An acidic loop interspersed with aromatic rings, next to a patch of small hydrophobic residues and exposed backbone, asks a binder to combine charge pairing, nonpolar packing and hydrogen bonding within a small area. This site belongs to a pyridoxamine 5'-phosphate oxidase N-terminal domain-containing protein from a Chloroflexota bacterium, and the binder is a 118-residue nanobody. All interfaces here are computer models, and the effects on binding are predicted from them, not measured.

Target sequence: MGEGRGLVHARLSPKEKRYLDRVRVCRIGTADRRGRPHVAPLCHAFDARSRTAYVATDGRTARNLRRRRTATLECDDYFEDWGRLRGIVAEVRARIVRRGPELDRAVQLLKKKFKQYRDYEFDDAIALRIKRVTSWGL

Starting nanobody: EVQLVESGGGVVQPGGSLRLSCAASGFTGSRPPMYWYRQAAGIERELIATITASGGTNYVDSVKGRFTISRDNSENTMYLQMNSLRAEDTGLYYCARPRVSFPGAAYWGQGTLVTVSS

In silico complex, binder last:
Amino acid sequence: MGEGRGLVHARLSPKEKRYLDRVRVCRIGTADRRGRPHVAPLCHAFDARSRTAYVATDGRTARNLRRRRTATLECDDYFEDWGRLRGIVAEVRARIVRRGPELDRAVQLLKKKFKQYRDYEFDDAIALRIKRVTSWGL
Amino acid sequence: EVQLVESGGGVVQPGGSLRLSCAASGFTGSRPPMYWYRQAAGIERELIATITASGGTNYVDSVKGRFTISRDNSENTMYLQMNSLRAEDTGLYYCARPRVSFPGAAYWGQGTLVTVSS
Repeated sequence: MGEGRGLVHARLSPKEKRYLDRVRVCRIGTADRRGRPHVAPLCHAFDARSRTAYVATDGRTARNLRRRRTATLECDDYFEDWGRLRGIVAEVRARIVRRGPELDRAVQLLKKKFKQYRDYEFDDAIALRIKRVTSWGL
Repeated sequence: EVQLVESGGGVVQPGGSLRLSCAASGFTGSRPPMYWYRQAAGIERELIATITASGGTNYVDSVKGRFTISRDNSENTMYLQMNSLRAEDTGLYYCARPRVSFPGAAYWGQGTLVTVSS
């Protein structure tokens, strides 16, 4: 029995793409230079063609991602019927997106998904490229 | 470090005016909307005014025409001009700034006290 056998894969299935597009709140796990973990909620918008989740973030999450670009994105839904539980865990690589067409698209996607962001102005965003995933119940 | 500091509260007579300030520091990049809340004794905290990043404003009915919210982005400061003050305006006034990553959570200041004495 080899490690990694089974559920981890690099290509997103149609069900995984639809879930990433629809799910409202995820958690991101980051680490500082010493490896100390930090977990925080995120509102993301997903671009299926580029396999990228766009976020706006600040604070410790942003500081960690500027120094260490590898992170984990976890999304799930809770139901009292545990047979309905579903989620995804994604290894991601972060990139800072500043002025230009990519920022414009990230902001457009975020404002489309979350009406609350329509009252914001964005100077940057973070692109989380999906590298590997594991999912369940999708 | 992110910080919001209110100032400008004090004691005024009915019909008087006060100008509150909310200085924001430690924020970079994106500009969220900002809010003024107030809390009178025995009452839950009430949102009273909102200003968007582009300058659009909204007010609750009880302060419309008397209070004006504004922001100076070059100084990272938001203001609340309060005119025609009434006894029911007495309370603790808070500024709030939503978190960029998760707008359901916010940063809050410590509050500044406004007392309208009869």

Residues are numbered sequentially along each chain, not by an antibody scheme. The binder's CDR1 and CDR2 loops meet the target from Asp119 to Asp123, while CDR3 reaches toward target Val25, Cys43, Thr57 and Tyr117. Each design is made from and compared with the reference, the best design so far, which is initially the starting nanobody.

The first design combines A53P in CDR2 with S101A in CDR3 and is predicted to improve binding. Pro53 still rests against target Glu121 but, having no amide hydrogen, gives up the backbone hydrogen bond to Asp119. Ala101 keeps serine's contacts with target Cys43 and Thr57, and its backbone gains a bond to Tyr117. Binder Ser30 also bonds to the backbone of target Asp123. Neither mutation can be credited alone, and both enter the reference.

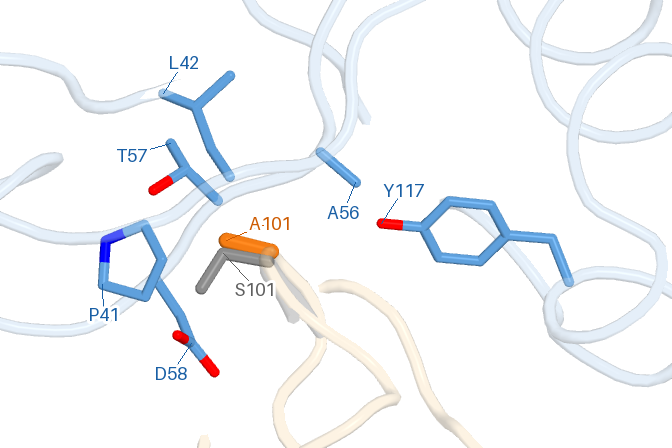
S101A, with the old side chain in gray, the new one in orange, and target residues including Thr57 and Tyr117 in blue. Each close-up shows one of several predicted models, with close polar atoms joined by dashes; the description keeps to bonds found in a majority of the models.

G29K in CDR1 together with A101V is predicted to impair binding severely. In the reference, Gly29 only grazes target Asp123, while Ala101 lies against Thr57. No reliable bound model emerges, so the cause is unresolved, though valine's branching next to the backbone may fit poorly.

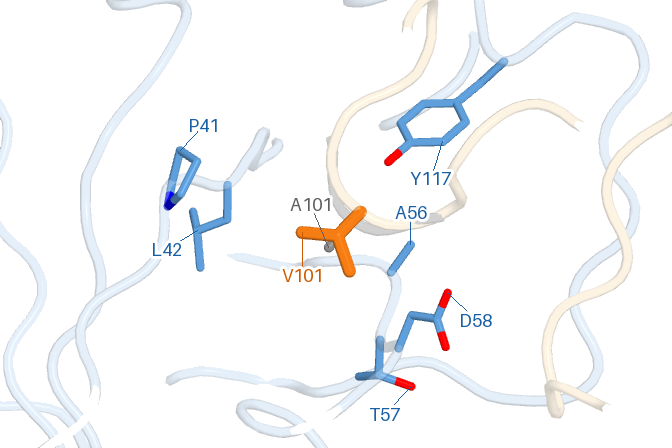
A101V among target Pro41, Leu42, Thr57 and Tyr117.

Pairing R31F in CDR1 with F102D in CDR3 greatly impairs predicted binding, and the nanobody cannot be placed with confidence. Arg31 forms salt bridges with target Glu121 and Asp123 in the reference, and Phe102 covers Val25, Pro41 and Cys43. Either removing the positive charge or putting a carboxylate on a nonpolar patch could be costly.

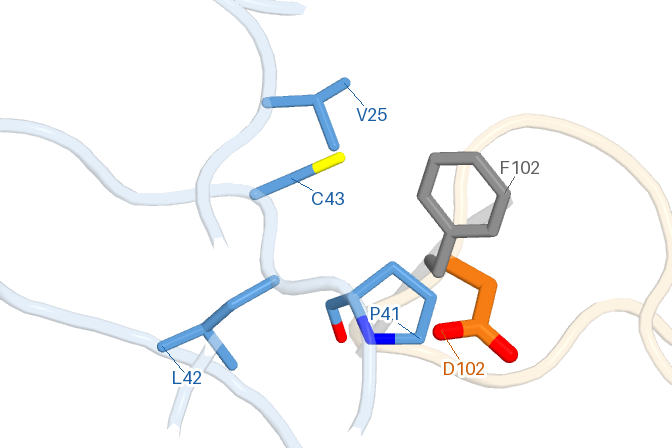
F102D beside target Val25, Pro41 and Cys43.

The reversion P53A is predicted to impair binding. Alanine touches target Glu121 as proline does, without recovering its original bond to Asp119. This isolates a benefit from proline, perhaps a stiffer CDR2, that the contacts do not explain.

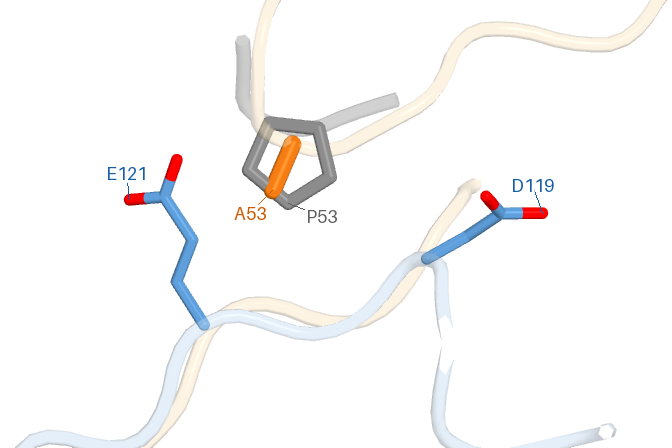
P53A near target Asp119 and Glu121.

With S30E in CDR1 and S54T in CDR2, predicted binding is strongly impaired. Glu30 loses serine's contact with target Phe122 and its bond to the Asp123 backbone, and brings a negative charge close to Asp124. Binder position 54 only brushes Glu121 either way, so repulsion at position 30 is the likelier cause, though it is not isolated.

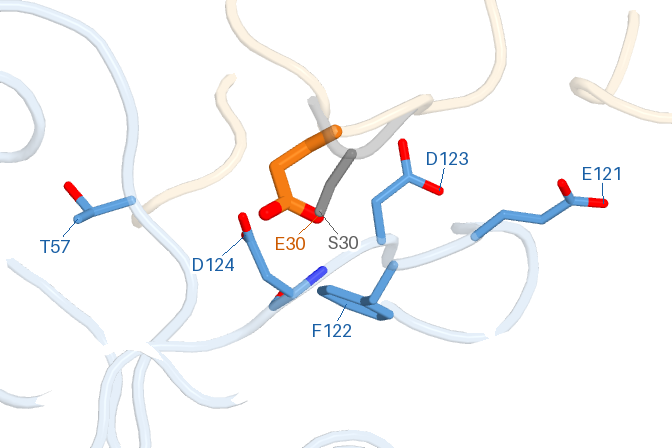
S30E with target Phe122, Asp123 and Asp124.

P33F in CDR1 plus T52Y in CDR2 is predicted to impair binding sharply. Phe33 keeps proline's contact with target Tyr120 and adds Asp119, but Tyr52 has no stable partner where threonine meets Asp119. Binder Arg31 also loses its backbone bond and salt bridge to Glu121, suggesting that the larger rings displace CDR1.

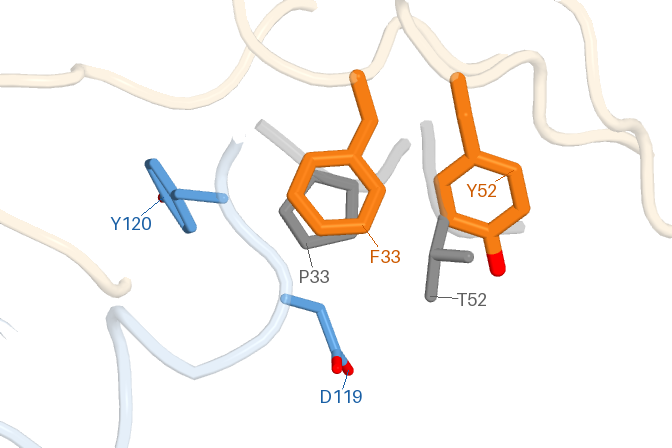
P33F and T52Y with target Asp119 and Tyr120.

On its own, T52Y is predicted to impair binding. Tyrosine lies against target Asp119 just as threonine does, so the contacts offer no clear reason. The loss is smaller than with the pair, implying that Phe33 adds a penalty there.

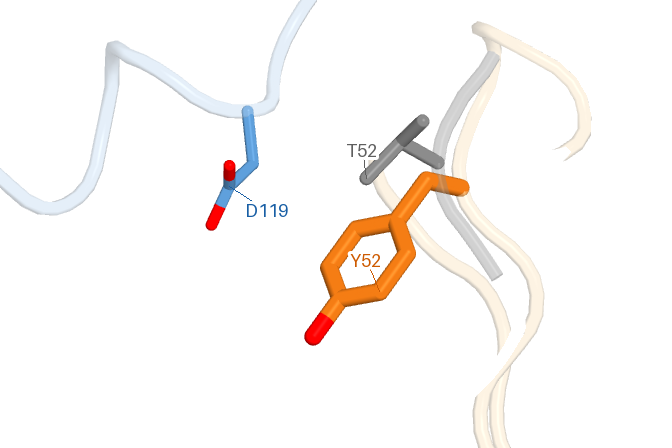
T52Y next to target Asp119.

The CDR3 mutations P98H and V100W impair predicted binding by a wide margin and leave no trustworthy model of the complex. In the reference, Pro98 only skims target Tyr120, whereas Val100 sits against Ala56 and Asp58 with its backbone bonded to Tyr117. Tryptophan may be too large for that space, although histidine could contribute.

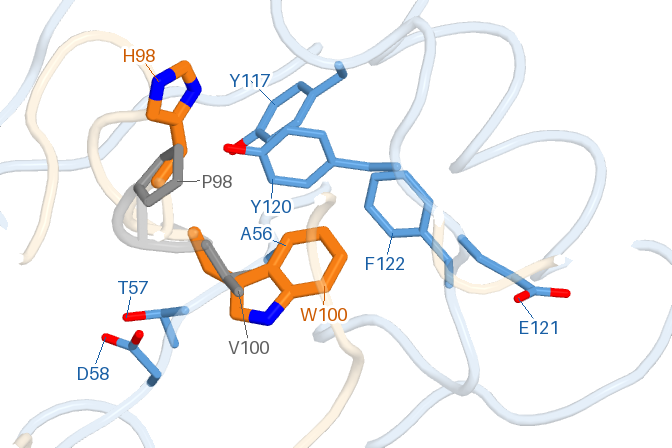
V100W and P98H among target Ala56, Asp58, Tyr117 and Tyr120.

A design carrying R31Y and P98Y is predicted to impair binding. Tyr31 retains the backbone bond to target Glu121 but forfeits the salt bridges to Glu121 and Asp123. Tyr98 makes fuller contact with target Tyr120 than proline does, which apparently fails to compensate for the missing charge.

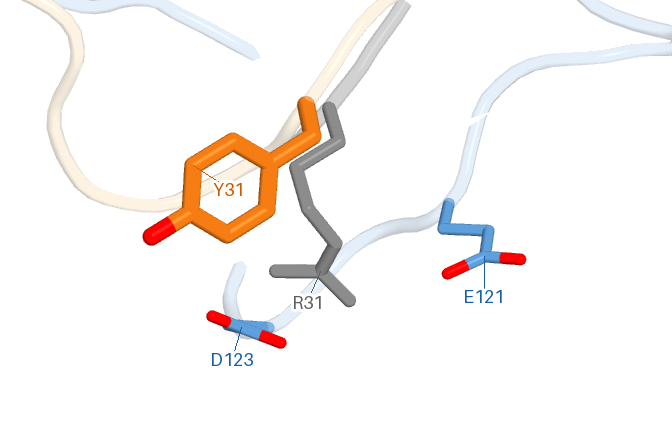
R31Y with target Glu121 and Asp123.

Introducing S54Y alongside the CDR3 mutation Y107A impairs predicted binding. Tyr54 settles against target Glu121, which serine hardly reaches, while Ala107 loses tyrosine's marginal contact with Asp58. These modest changes do not show which mutation is responsible.

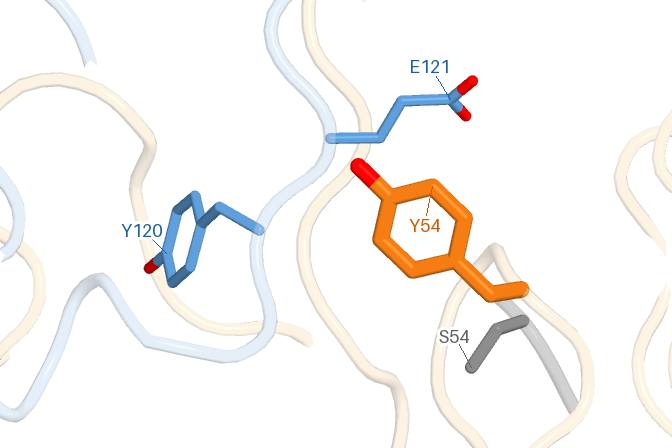
S54Y near target Tyr120 and Glu121.

P53H is predicted to impair binding. Histidine makes only glancing contact with target Glu121, and nearby interactions shift: binder Arg31 loses its salt bridge to Glu121, Ser30 its bond to Asp123, and Thr52 its contact with Asp119. Some new contacts appear, but both alanine and histidine now trail proline, consistent with a role for its ring in shaping the loop.

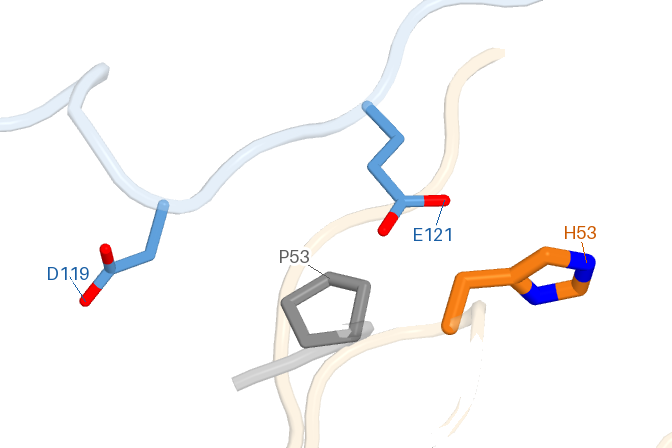
P53H beside target Asp119 and Glu121.

A101W and F102I, adjacent in CDR3, are predicted to impair binding heavily, and no convincing complex results. Ala101 lies close against target Cys43, Thr57 and Tyr117, where a rigid indole may not fit. Isoleucine might also cover target Val25 and Pro41 less well than phenylalanine, and the two effects cannot be separated.

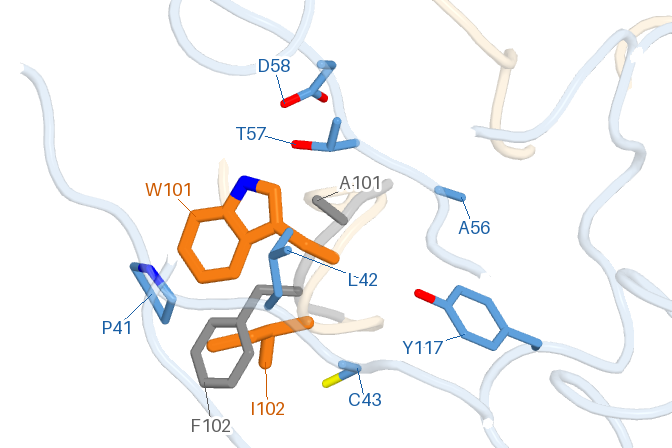
A101W and F102I among target Pro41, Cys43, Thr57 and Tyr117.

For P33K, the prediction is greatly impaired binding. Lys33 gains a salt bridge and a backbone bond to target Asp119 but abandons proline's contact with Tyr120. Binder Thr52 also loses Asp119, and Ser30 its bond to Asp123. Even on an acidic surface, an added charge pair seems unable to replace the fit that proline provides.

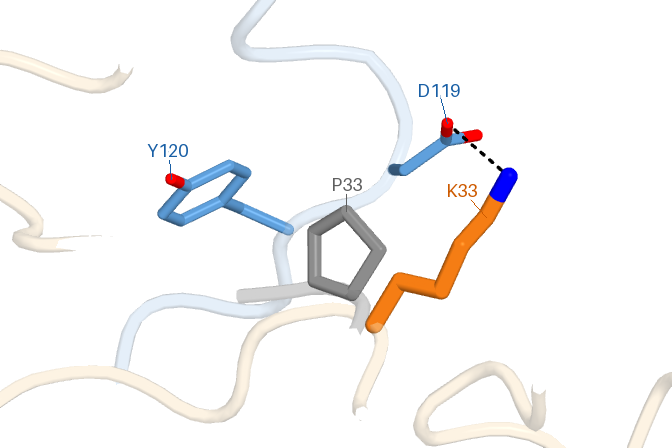
P33K with target Asp119 and Tyr120.

The neighboring CDR1 mutation P32Y is predicted to impair binding severely. Pro32 rests on target Tyr120, and with tyrosine no dependable bound arrangement is found. One plausible reading is that this position lacks room for an aromatic ring.

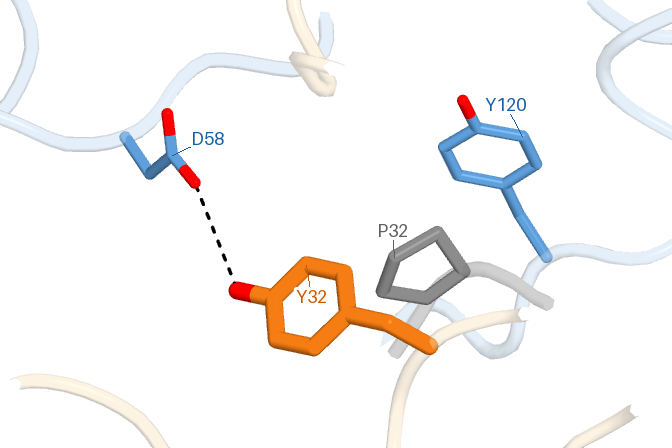
P32Y near target Asp58 and Tyr120.

Combining S30A with P32V is predicted to improve binding, and both mutations join the reference. Ala30 stays on target Phe122 but loses serine's bond to Asp123, whose backbone now pairs with that of binder Gly29. Val32 keeps proline's contact with target Tyr120. Small nonpolar residues may let CDR1 align better with the target loop, though neither mutation is tested alone.

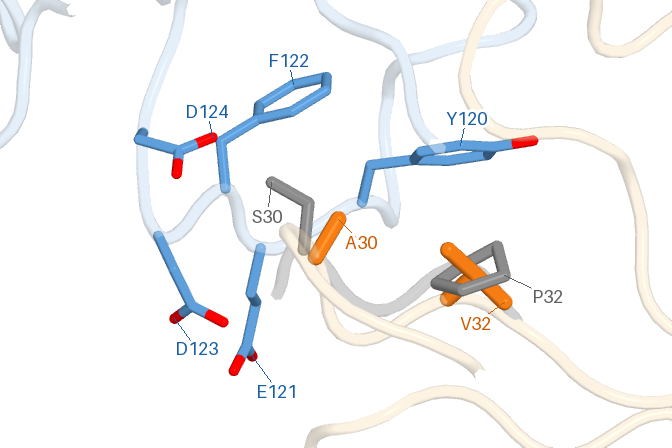
S30A and P32V along target Tyr120, Phe122 and Asp123.

V100I with F102L impairs predicted binding. Ile100 keeps valine's contacts with target Ala56, Thr57 and Asp58, and Leu102 meets Val25 and Pro41 as phenylalanine does. Between them, however, binder Ala101 loses its backbone bond to target Tyr117, hinting at a small shift of CDR3.

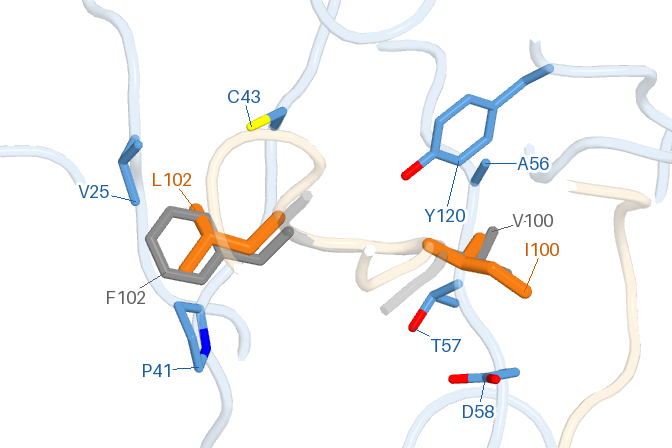
V100I and F102L with target Val25, Pro41, Ala56 and Asp58.

V100I alone leaves predicted binding essentially unchanged, and the reference keeps valine. Both side chains touch the same target residues, so an extra methylene appears tolerated. This points to F102L as the likely source of the preceding loss.

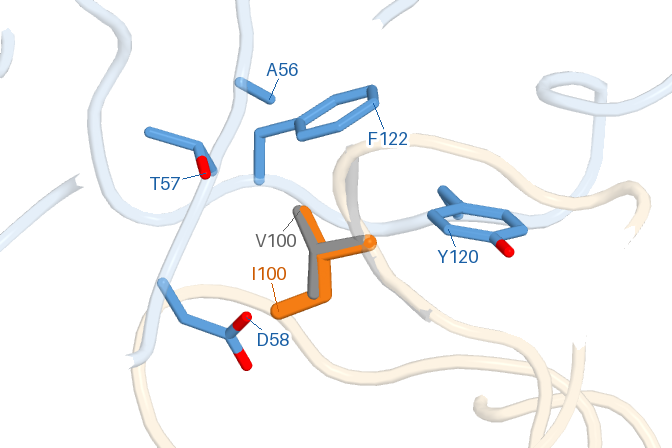
V100I beside target Ala56, Thr57 and Asp58.

A101Q is predicted to improve binding and becomes part of the reference. Glutamine preserves alanine's packing against target Leu42 and Thr57 and its backbone bonds to Cys43 and Tyr117, while adding hydrogen bonds to Thr61 and the backbones of Pro41 and Asp58. Binder Arg99 also gains a salt bridge to Asp58. A slender, flexible amide can probably reach polar groups that valine and tryptophan cannot satisfy.

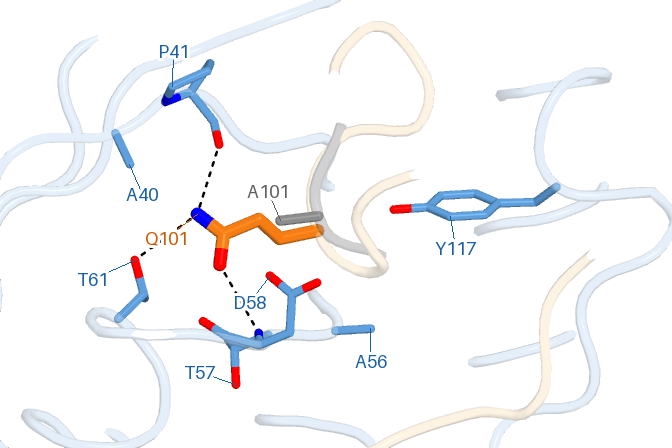
A101Q among target Pro41, Thr57, Asp58 and Thr61.

This design is the best overall. It carries S30A, P32V, A53P and S101Q, which together are predicted to improve binding greatly over the starting nanobody.

Final nanobody: EVQLVESGGGVVQPGGSLRLSCAASGFTGARVPMYWYRQAAGIERELIATITPSGGTNYVDSVKGRFTISRDNSENTMYLQMNSLRAEDTGLYYCARPRVQFPGAAYWGQGTLVTVSS

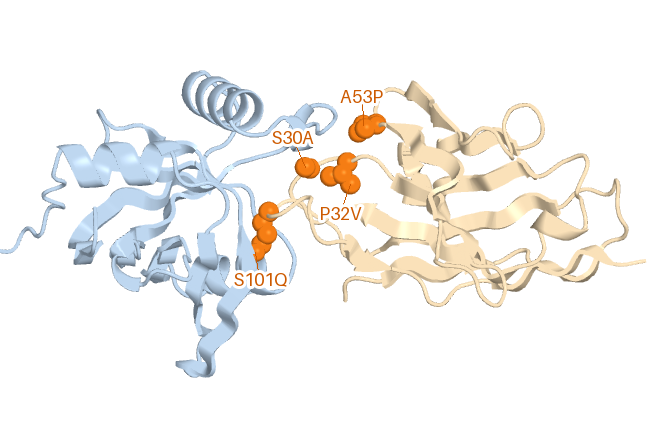
The final complex, with the target in pale blue, the binder in pale orange, and side chains that differ from the start as orange spheres.

The predictions favor a CDR3 with valine or isoleucine at position 100, glutamine at 101 to bond with target Pro41, Asp58 and Thr61, and phenylalanine at 102 over target Val25 and Pro41. Along the acidic loop, they favor binder Arg31 paired with target Glu121 and Asp123, flanked by compact Ala30, Val32 and Pro33 against target Phe122 and Tyr120, with Thr52 and Pro53 in CDR2. They disfavor aromatic rings at binder positions 32, 33 and 52, and lysine at 33. Acids at 30 or 102, tryptophan at 100 or 101, and valine at 101 also look unfavorable, although that evidence comes only from paired mutations.